# Mutating a nanobody against an AIG2-like protein

The starting design was a nanobody (VHH) that the calculation could not place on its target with any confidence, so there was no reliable interface to inspect. The target was a gamma-glutamylcyclotransferase AIG2-like domain-containing protein from Flavobacteriales, possibly represented here by a single domain. Every structure and binding outcome described below was computed rather than measured.

Target sequence: MIHYLFVYGTLLKDANNDMSKFLASQSECIGQGYFKGKLYQVSWYPGAIVSDKSSEKVYGSIFKLKDAETVFNVLDEYEGIGEQYPKPHLFKKEQIIAFLEDGSSIEASVYVYNREIKGLNRVESGDFLSTMN

Starting nanobody: QLQLVESGGGLVQPGGSLRLSCEASGFTDSSPYSAWYRQAPGKQRELVAFIRGYRFTNYADSVKGRFTISRDNAKNTVYLQMNSLRPEDTAIYYCAKEDLSNEDPVKEYWGKGTPVTVSS

This is the structural model for those sequences.
């Protein structure tokens, strides 16, 4: 089974952190794209929500995973998902349709924000890296 | 009541080291996020480092290779080891921690800060 992951936040390679390096070692970036949703500034990190009926887009990169089970186990810990974390978890894993720059689409997993969004600032561009400089 | 107390700041010569501590009290959960920020006079507050989960760390480019963030969950304390200090590191250093004890929007708590001065 081939698994794809959509990344829009601190896991992006350009964020240049230990988890983005782990992901790069365990996957192949197949391109840039977006999914239909809204991006928020949660804190020093972003959180997106899925919104199939919105004209808004969340931009990011799509990765083909080598060993999806191993990768998701590590990423779940990174995103604060597990019995050791308070519920509701800060993020949750969902399936979305990612639209690539070449016009194709692919089903991918994405970690989306799973708590209240009231009062959070929008990242209207949909592009987290543009907020980092 | 939720409280964050920074310590370990002070005056140090260039090339020196300091270890900052941030002791948390009143937090009822194992928040996955803790961070260190700094603010120099007349400048915007900037993220220096964060730790996510139990072991995942990130650093601003300006401090990468010199600073190390770590956590001791038994003591509910987050550390910032600062090596090879430069005058540009002079700032007030703040720790921040998120409270996830309810479903309300994530609220980030801040300490009062600990000043660090790097000068000869």
């Amino acid at each position: 089974m081939i698994h794809y992951l959509f990344v829009y936040g601190t896991l992006l390679k350009d964020a240049n952190n230990d988890m983005s390096k782990f992901l790069a070692s365990q996957s192949e970036c197949i391109g840039q794209g977006y999914f239909k949703g809204k991006l928020y500034q949660v804190s020093w990190y972003p959180g997106a929500i899925v919104s199939d009926k919105s004209s808004e887009k969340v931009y990011g990169s799509i990765f083909k995973l080598k060993d999806a089970e191993t990768v998701f186990n590590v990423l779940d810990e990174y995103e604060g998902i597990g019995e050791q974390y308070p519920k509701p978890h800060l993020f949750k894993k969902e399936q979305i349709i990612a639209f690539l720059e070449d016009g194709s689409s692919i089903e991918a997993s994405v970690y989306v924000y799973n708590r209240e969004i009231k009062g959070l600032n929008r990242v209207e561009s949909g592009d987290f890296l543009s907020t980092m400089n | 009541q939720l409280q964050l107390v920074e310590s370990g700041g002070g005056l140090v010569q260039p090339g020196g080291s300091l270890r900052l501590s941030c002791e948390a009290s009143g937090f009822t959960d194992s928040s996955p996020y803790s961070a260190w920020y700094r603010q120099a006079p007349g400048k915007q507050r900037e993220l220096v480092a964060f730790i996510r989960g139990y072991r995942f760390t990130n650093y601003a480019d300006s401090v990468k290779g010199r600073f190390t963030i770590s956590r001791d969950n038994a003591k509910n304390t987050v550390y910032l080891q600062m090596n090879s200090l430069r005058p540009e590191d002079t700032a007030i250093y703040y720790c921040a921690k998120e409270d996830l004890s309810n479903e309300d929007p994530v609220k980030e708590y801040w300490g009062k800060g600990t000043p660090v001065t790097v000068s000869s």

Residues are numbered sequentially along each chain, without an antibody numbering scheme. Each mutant was compared with the parent, meaning the best design up to that point, and all mutations were in the nanobody.

## CDR3 and CDR2 side chains

The CDR3 mutation E108->I left predicted affinity about the same. It exchanged a negative charge for a branched hydrocarbon, but neither version of the nanobody had a trustworthy position on the target, so their contacts could not be compared. The starting design remained the parent.

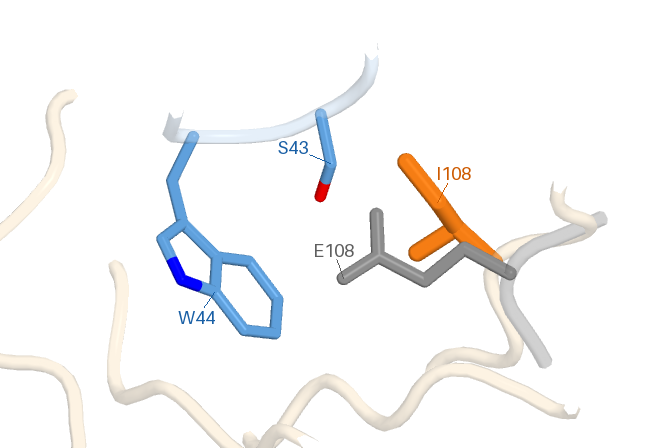
The nanobody mutation E108->I, with the old side chain in gray, the new one in orange, and target residues S43 and W44 in blue. The close-ups each come from a single predicted structure, whose polar contacts are dashed; the description keeps to bonds found in a majority of the models.

In CDR2, R52->M was disfavored by the calculation. Methionine keeps much of arginine's reach but lacks its charge and hydrogen-bond donors. With the placement still uncertain, no particular contact could be blamed, and R52 was retained.

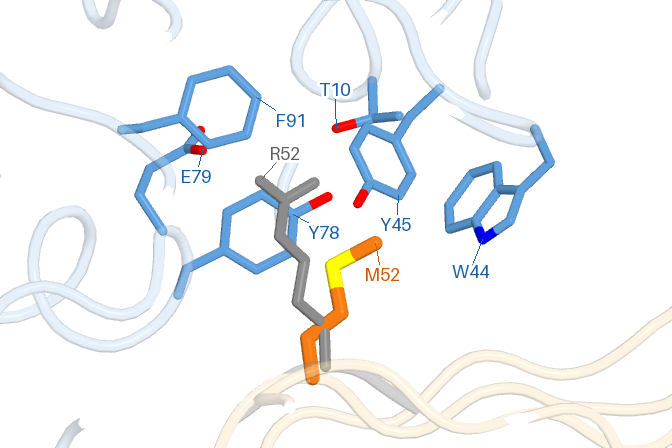
R52->M, shown with target residues T10, W44, Y45, Y78, E79 and F91.

With A96->I, at the base of CDR3, predicted affinity rose. The nanobody now had a well-defined position, in which I96 only grazed target S43. So light a contact hardly explained the gain, though the larger, beta-branched side chain may have helped to organize the loop or its surroundings. This mutant became the parent, and its modelled interface provided contacts against which to read further mutations.

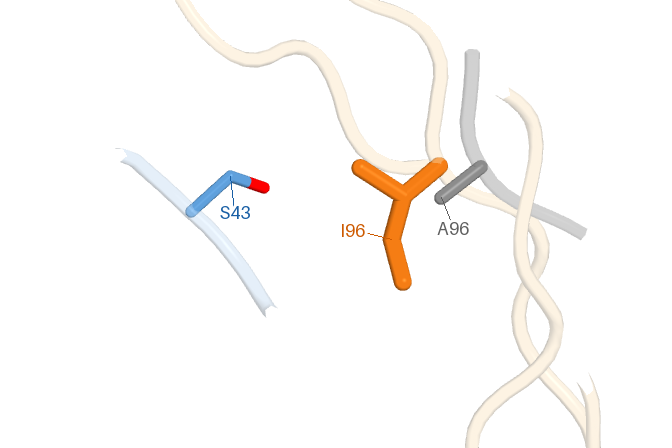
A96->I beside target S43.

E108->I, repeated on the parent carrying I96, again made no clear difference to predicted affinity. E108 had rested against target S43 and formed a hydrogen bond with it. Isoleucine kept the contact but could not make the bond, and a hydrogen bond from the backbone of nanobody L100 to target R115 also disappeared. Apparently these bonds were dispensable here, or their loss was offset. The mutation was not carried forward.

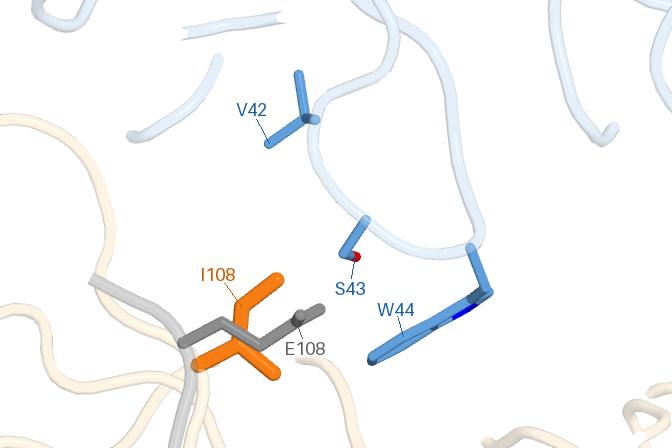
E108->I with target residues V42, S43 and W44.

## CDR2 at the target helices, and the surrounding loops

Combining R55->Y in CDR2 with E108->F in CDR3 was predicted to weaken binding. In the parent, R55 formed a salt bridge with E77 on a target helix, while E108 was hydrogen-bonded to target S43. Tyrosine cannot supply the positive charge, nor phenylalanine the hydrogen bond, and both bring rigid rings that need room. The mutant could not be placed reliably, and the cost could not be divided between its mutations.

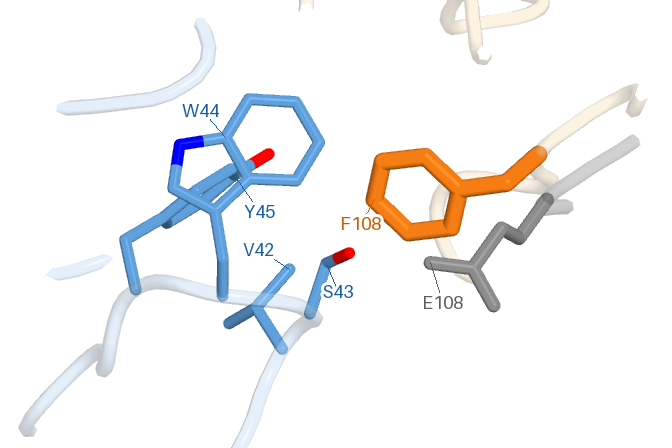
The E108->F mutation of this pair, with target residues V42, S43, W44 and Y45.

Predicted affinity fell sharply with R55->E and F56->D together. Next to the salt bridge made by R55, the parent's F56 lay against target M19, V74, E77 and Y78, a largely hydrophobic patch with an acidic edge. The mutant had no dependable placement. Two new carboxylates would plausibly be repelled by target E77, and aspartate would cover the patch poorly, but the pair did not separate these effects.

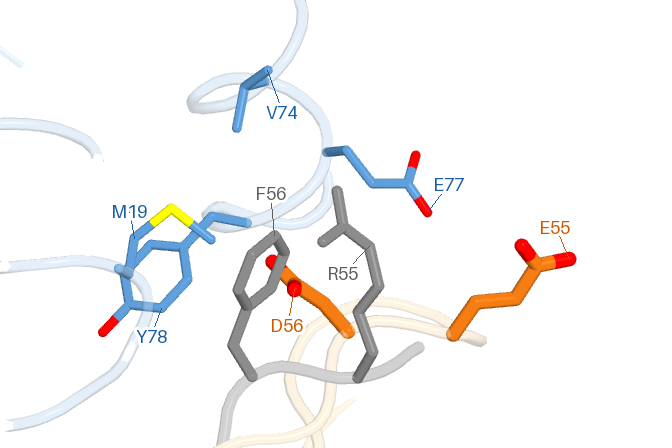
R55->E and F56->D with target residues M19, V74, E77 and Y78.

The CDR1 mutation S30->V was neutral in the calculation. Serine and valine alike only brushed target P86, although nearby nanobody P32 lost its contact with target L90. A side chain at the rim of an interface buries little surface, which may be why the extra hydrophobicity earned nothing. The parent kept S30.

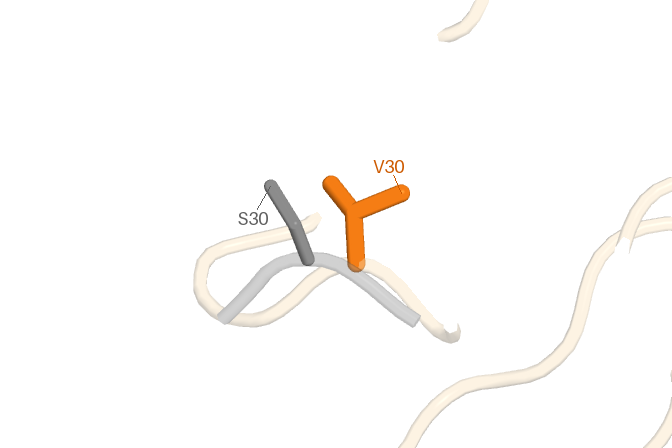
S30->V, with no target residue near enough to be drawn.

A mutant carrying F56->L and P105->D had much lower predicted affinity. The parent used these residues at separate sites, F56 on the helical patch and P105 in CDR3 against target E116 and K118, and the mutant no longer settled into a credible position. Leucine is hydrophobic but lacks the broad face of a ring, while aspartate adds a charge and removes proline's restraint on the backbone. Either change, or both, could have been responsible.

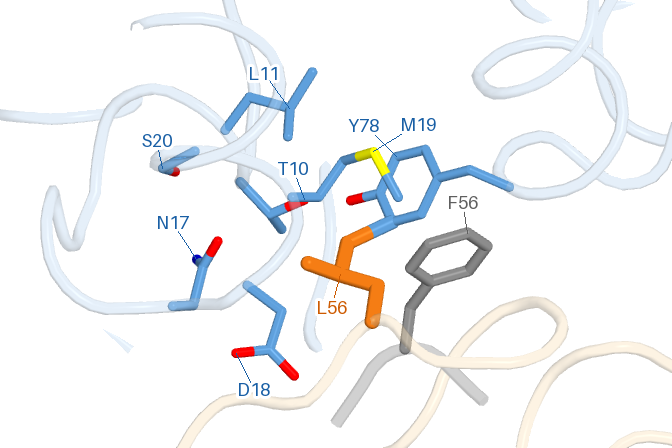
The F56->L mutation of this pair, with target residues including T10, N17, M19 and Y78.

## CDR1 and CDR2 around target W44 and Y78

S34->M in CDR1 produced no appreciable change in predicted affinity. Despite its length, methionine made only the same glancing contact with target W44 as serine. Its neighbors shifted: nanobody Y33 gained a hydrogen bond to the backbone of target G80 but lost contact with target F91, and nanobody P32 came away from target G80 and L90. These changes may have cancelled out, and the mutation was not kept.

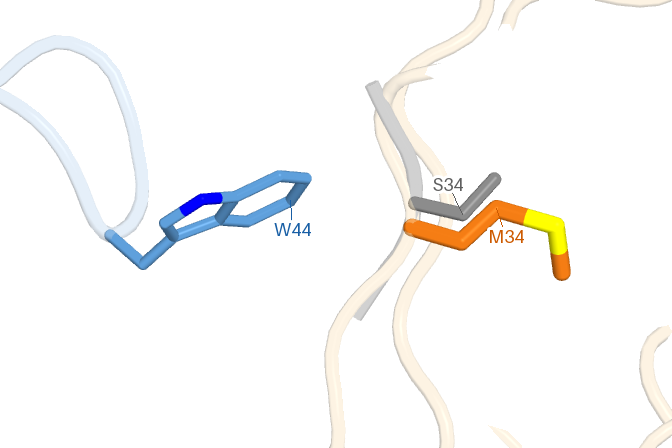
S34->M next to target W44.

The calculation disfavored the pairing of Y33->V with F56->H. In the parent, Y33 nestled among target W44, Y45, L90 and F91 and formed a hydrogen bond to the backbone of target E79. Valine has neither the reach nor the hydroxyl for that role, and histidine offers the helical patch a smaller, more polar ring than phenylalanine. Both were plausible liabilities, but the mutant's placement was uncertain and neither mutation was tested alone.

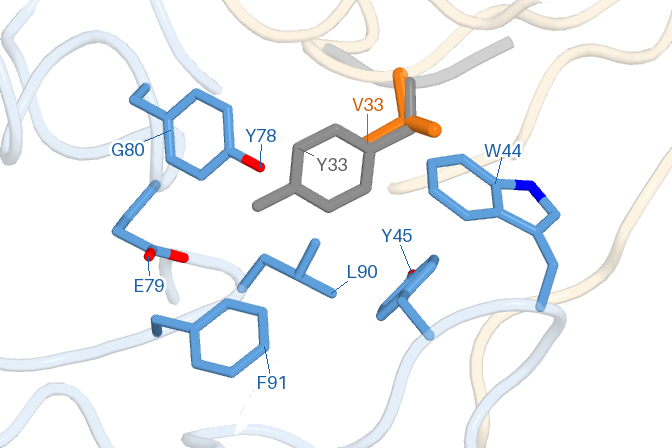
The Y33->V mutation of this pair, with target residues including W44, Y45, E79, L90 and F91.

N58->Q in CDR2 lowered predicted affinity. Asparagine had leaned against K13 in a target loop, and with glutamine the complex was no longer well defined. The two side chains end in the same amide and differ by one methylene, so the position may be sensitive to length, although that modest contact did not by itself explain the result.

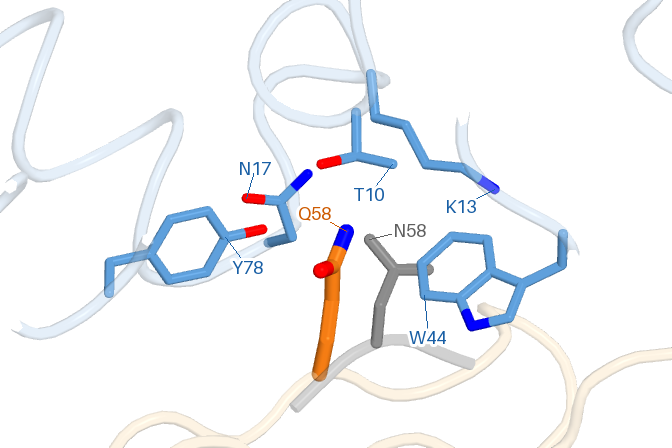
N58->Q with target residues T10, K13, N17, W44 and Y78.

R52->W was predicted to weaken binding. The parent's arginine lay along target W44 and Y78, donated hydrogen bonds to target T10 and the backbone of Y78, and formed a salt bridge with target E79. Tryptophan left the nanobody without a reliable position. Since methionine had also been disfavored here in the starting design, hydrophobic bulk was probably no substitute for arginine's charged, hydrogen-bonding tip.

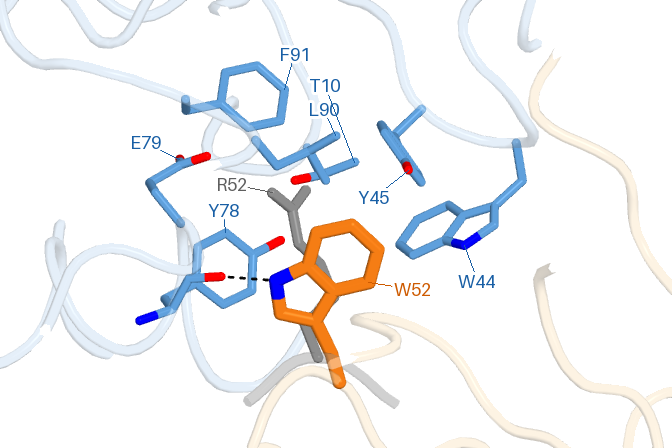
R52->W with target residues including T10, W44, Y78 and E79.

Together, G53->L and F56->S were strongly disfavored by the calculation. G53 had just reached target E77 and Y85, so a leucine there might crowd the interface or strain the CDR2 turn. Serine at 56 would leave most of the helical patch uncovered. The mutant's structure was too uncertain to distinguish these explanations.

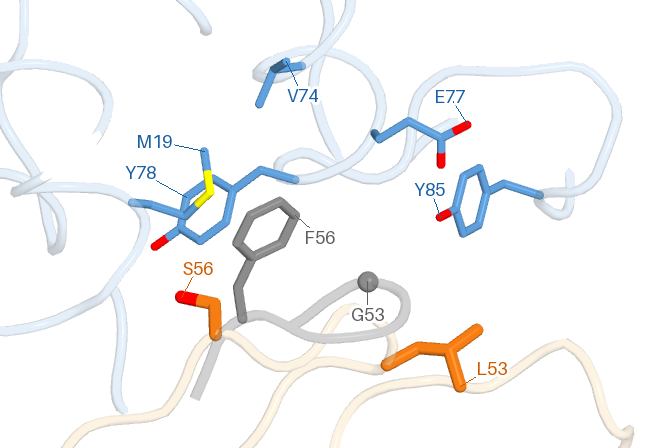
G53->L and F56->S with target residues M19, V74, E77, Y78 and Y85.

With F56->R alone, predicted affinity fell steeply. Arginine might have been expected to pair with target E77, but the ring it replaced also covered target M19, V74 and Y78, and no convincing complex emerged without it. This single mutation isolated position 56 and suggested that nonpolar coverage mattered more there than a complementary charge. It also made the loss of F56 a likely contributor in the double mutants that replaced it. The parent still differed from the start only by A96->I.

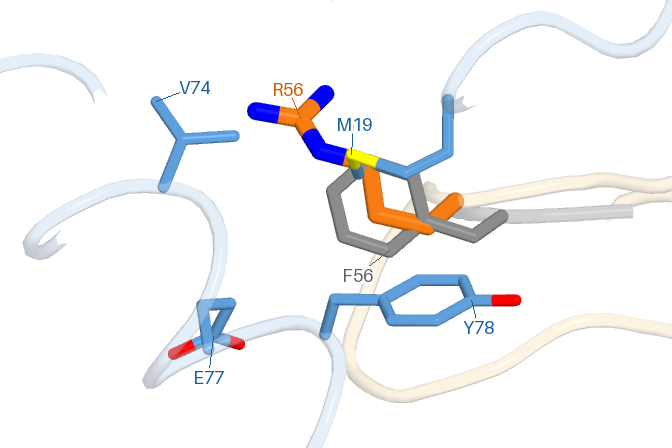
F56->R with target residues M19, V74, E77 and Y78.

## CDR3 along the target loops

The combination of P105->E and E108->I was favored by the calculation. P105 had rested on target E116 and K118, whereas E105 made a hydrogen bond to target R115 through its own backbone. I108 stayed against target S43 without the former hydrogen bond, and nanobody P32 lost its contacts with target G80 and L90.

Because E108->I alone had been neutral on the same parent, the gain appeared to require P105->E, either by itself or in concert with I108. Removing proline may have let the loop adjust to target R115. The earlier P105->D also removed proline, but the accompanying loss of F56 could have hidden any benefit. Both E105 and I108 passed into the new parent.

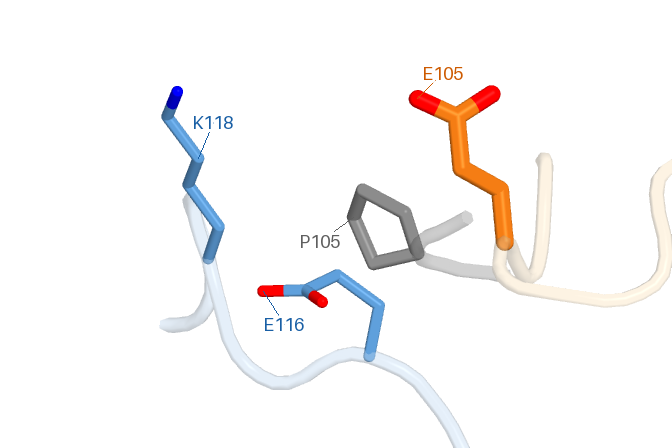
The P105->E mutation of this pair, with target residues E116 and K118.

Predicted affinity was lower after E103->M, in the same loop. Methionine touched target P88 as glutamate had, while in CDR2 nanobody R55 lost its close packing against target E77. The local contacts offered no clear explanation, and the parent kept E103.

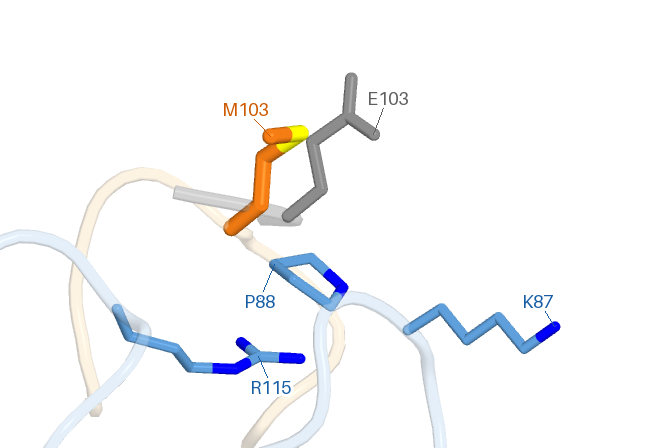
E103->M with target residues K87, P88 and R115.

E98->D, also in CDR3, was predicted to strengthen binding greatly. Aspartate preserved glutamate's hydrogen bonds to target S43 and Y45, but lay against target W44 instead of Y45. Elsewhere, the backbone of nanobody Y59 gained a hydrogen bond to target N17, and nanobody K64 and V106 met target N16 and V42, respectively, while nanobody E103 left target P88. Making the same bonds with a shorter side chain may have allowed the whole nanobody to sit more snugly. The mutation was kept.

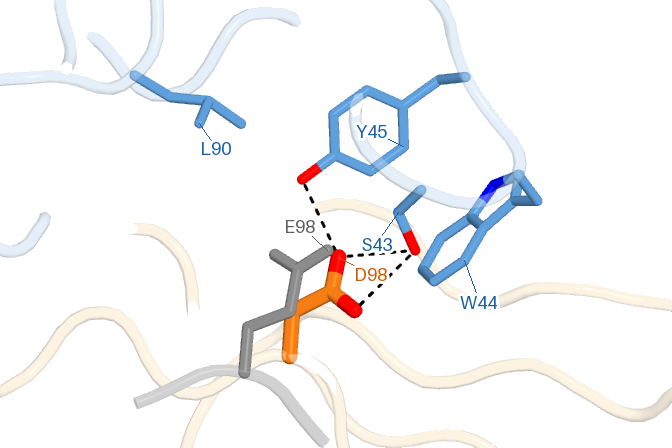
E98->D with target residues S43, W44, Y45 and L90.

## The interface as a whole

The best design of the series carried A96->I, E98->D, P105->E and E108->I. Its predicted affinity was far higher than that of the start, and its interface was modelled with confidence.

Final nanobody: QLQLVESGGGLVQPGGSLRLSCEASGFTDSSPYSAWYRQAPGKQRELVAFIRGYRFTNYADSVKGRFTISRDNAKNTVYLQMNSLRPEDTAIYYCIKDDLSNEDEVKIYWGKGTPVTVSS

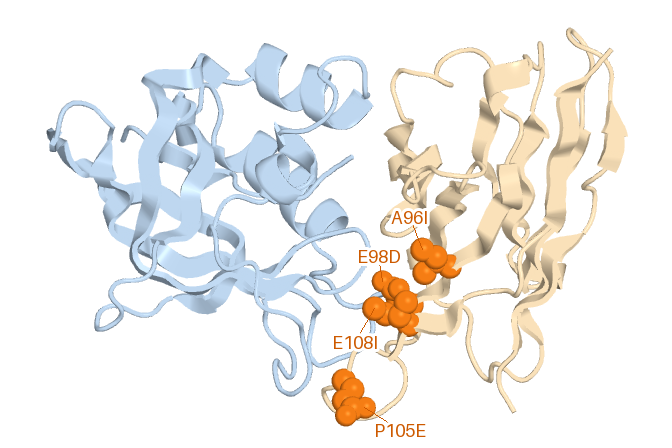
The final complex, with the target in pale blue, the nanobody in pale orange, and the side chains that differ from the start as orange spheres.

On the target's helices, the predictions favored a binder with phenylalanine at 56 to cover the patch around target M19, V74 and Y78, and arginine at 52 to pair with target E79. Nanobody R55 paired with target E77, though it was only ever changed alongside another residue. Target W44 was surrounded by aromatic and aliphatic nanobody side chains, including Y33, F50, I96 and the framework residues Y37 and L47.

Along the target's loops, the predictions favored short polar side chains: aspartate over glutamate at 98, facing target S43 and Y45, and asparagine over glutamine at 58, which bonded to target N17 in the final model. They also favored isoleucine over alanine at 96, and E105 together with I108, in a CDR3 whose backbone bonded to target R115 and E116.

Extra hydrophobic bulk at nanobody positions 30 and 34 brought no predicted benefit. The changes to avoid, by these calculations, were replacing F56, especially with a charged side chain, trading R52 for a hydrophobic residue, lengthening N58 and putting methionine at 103.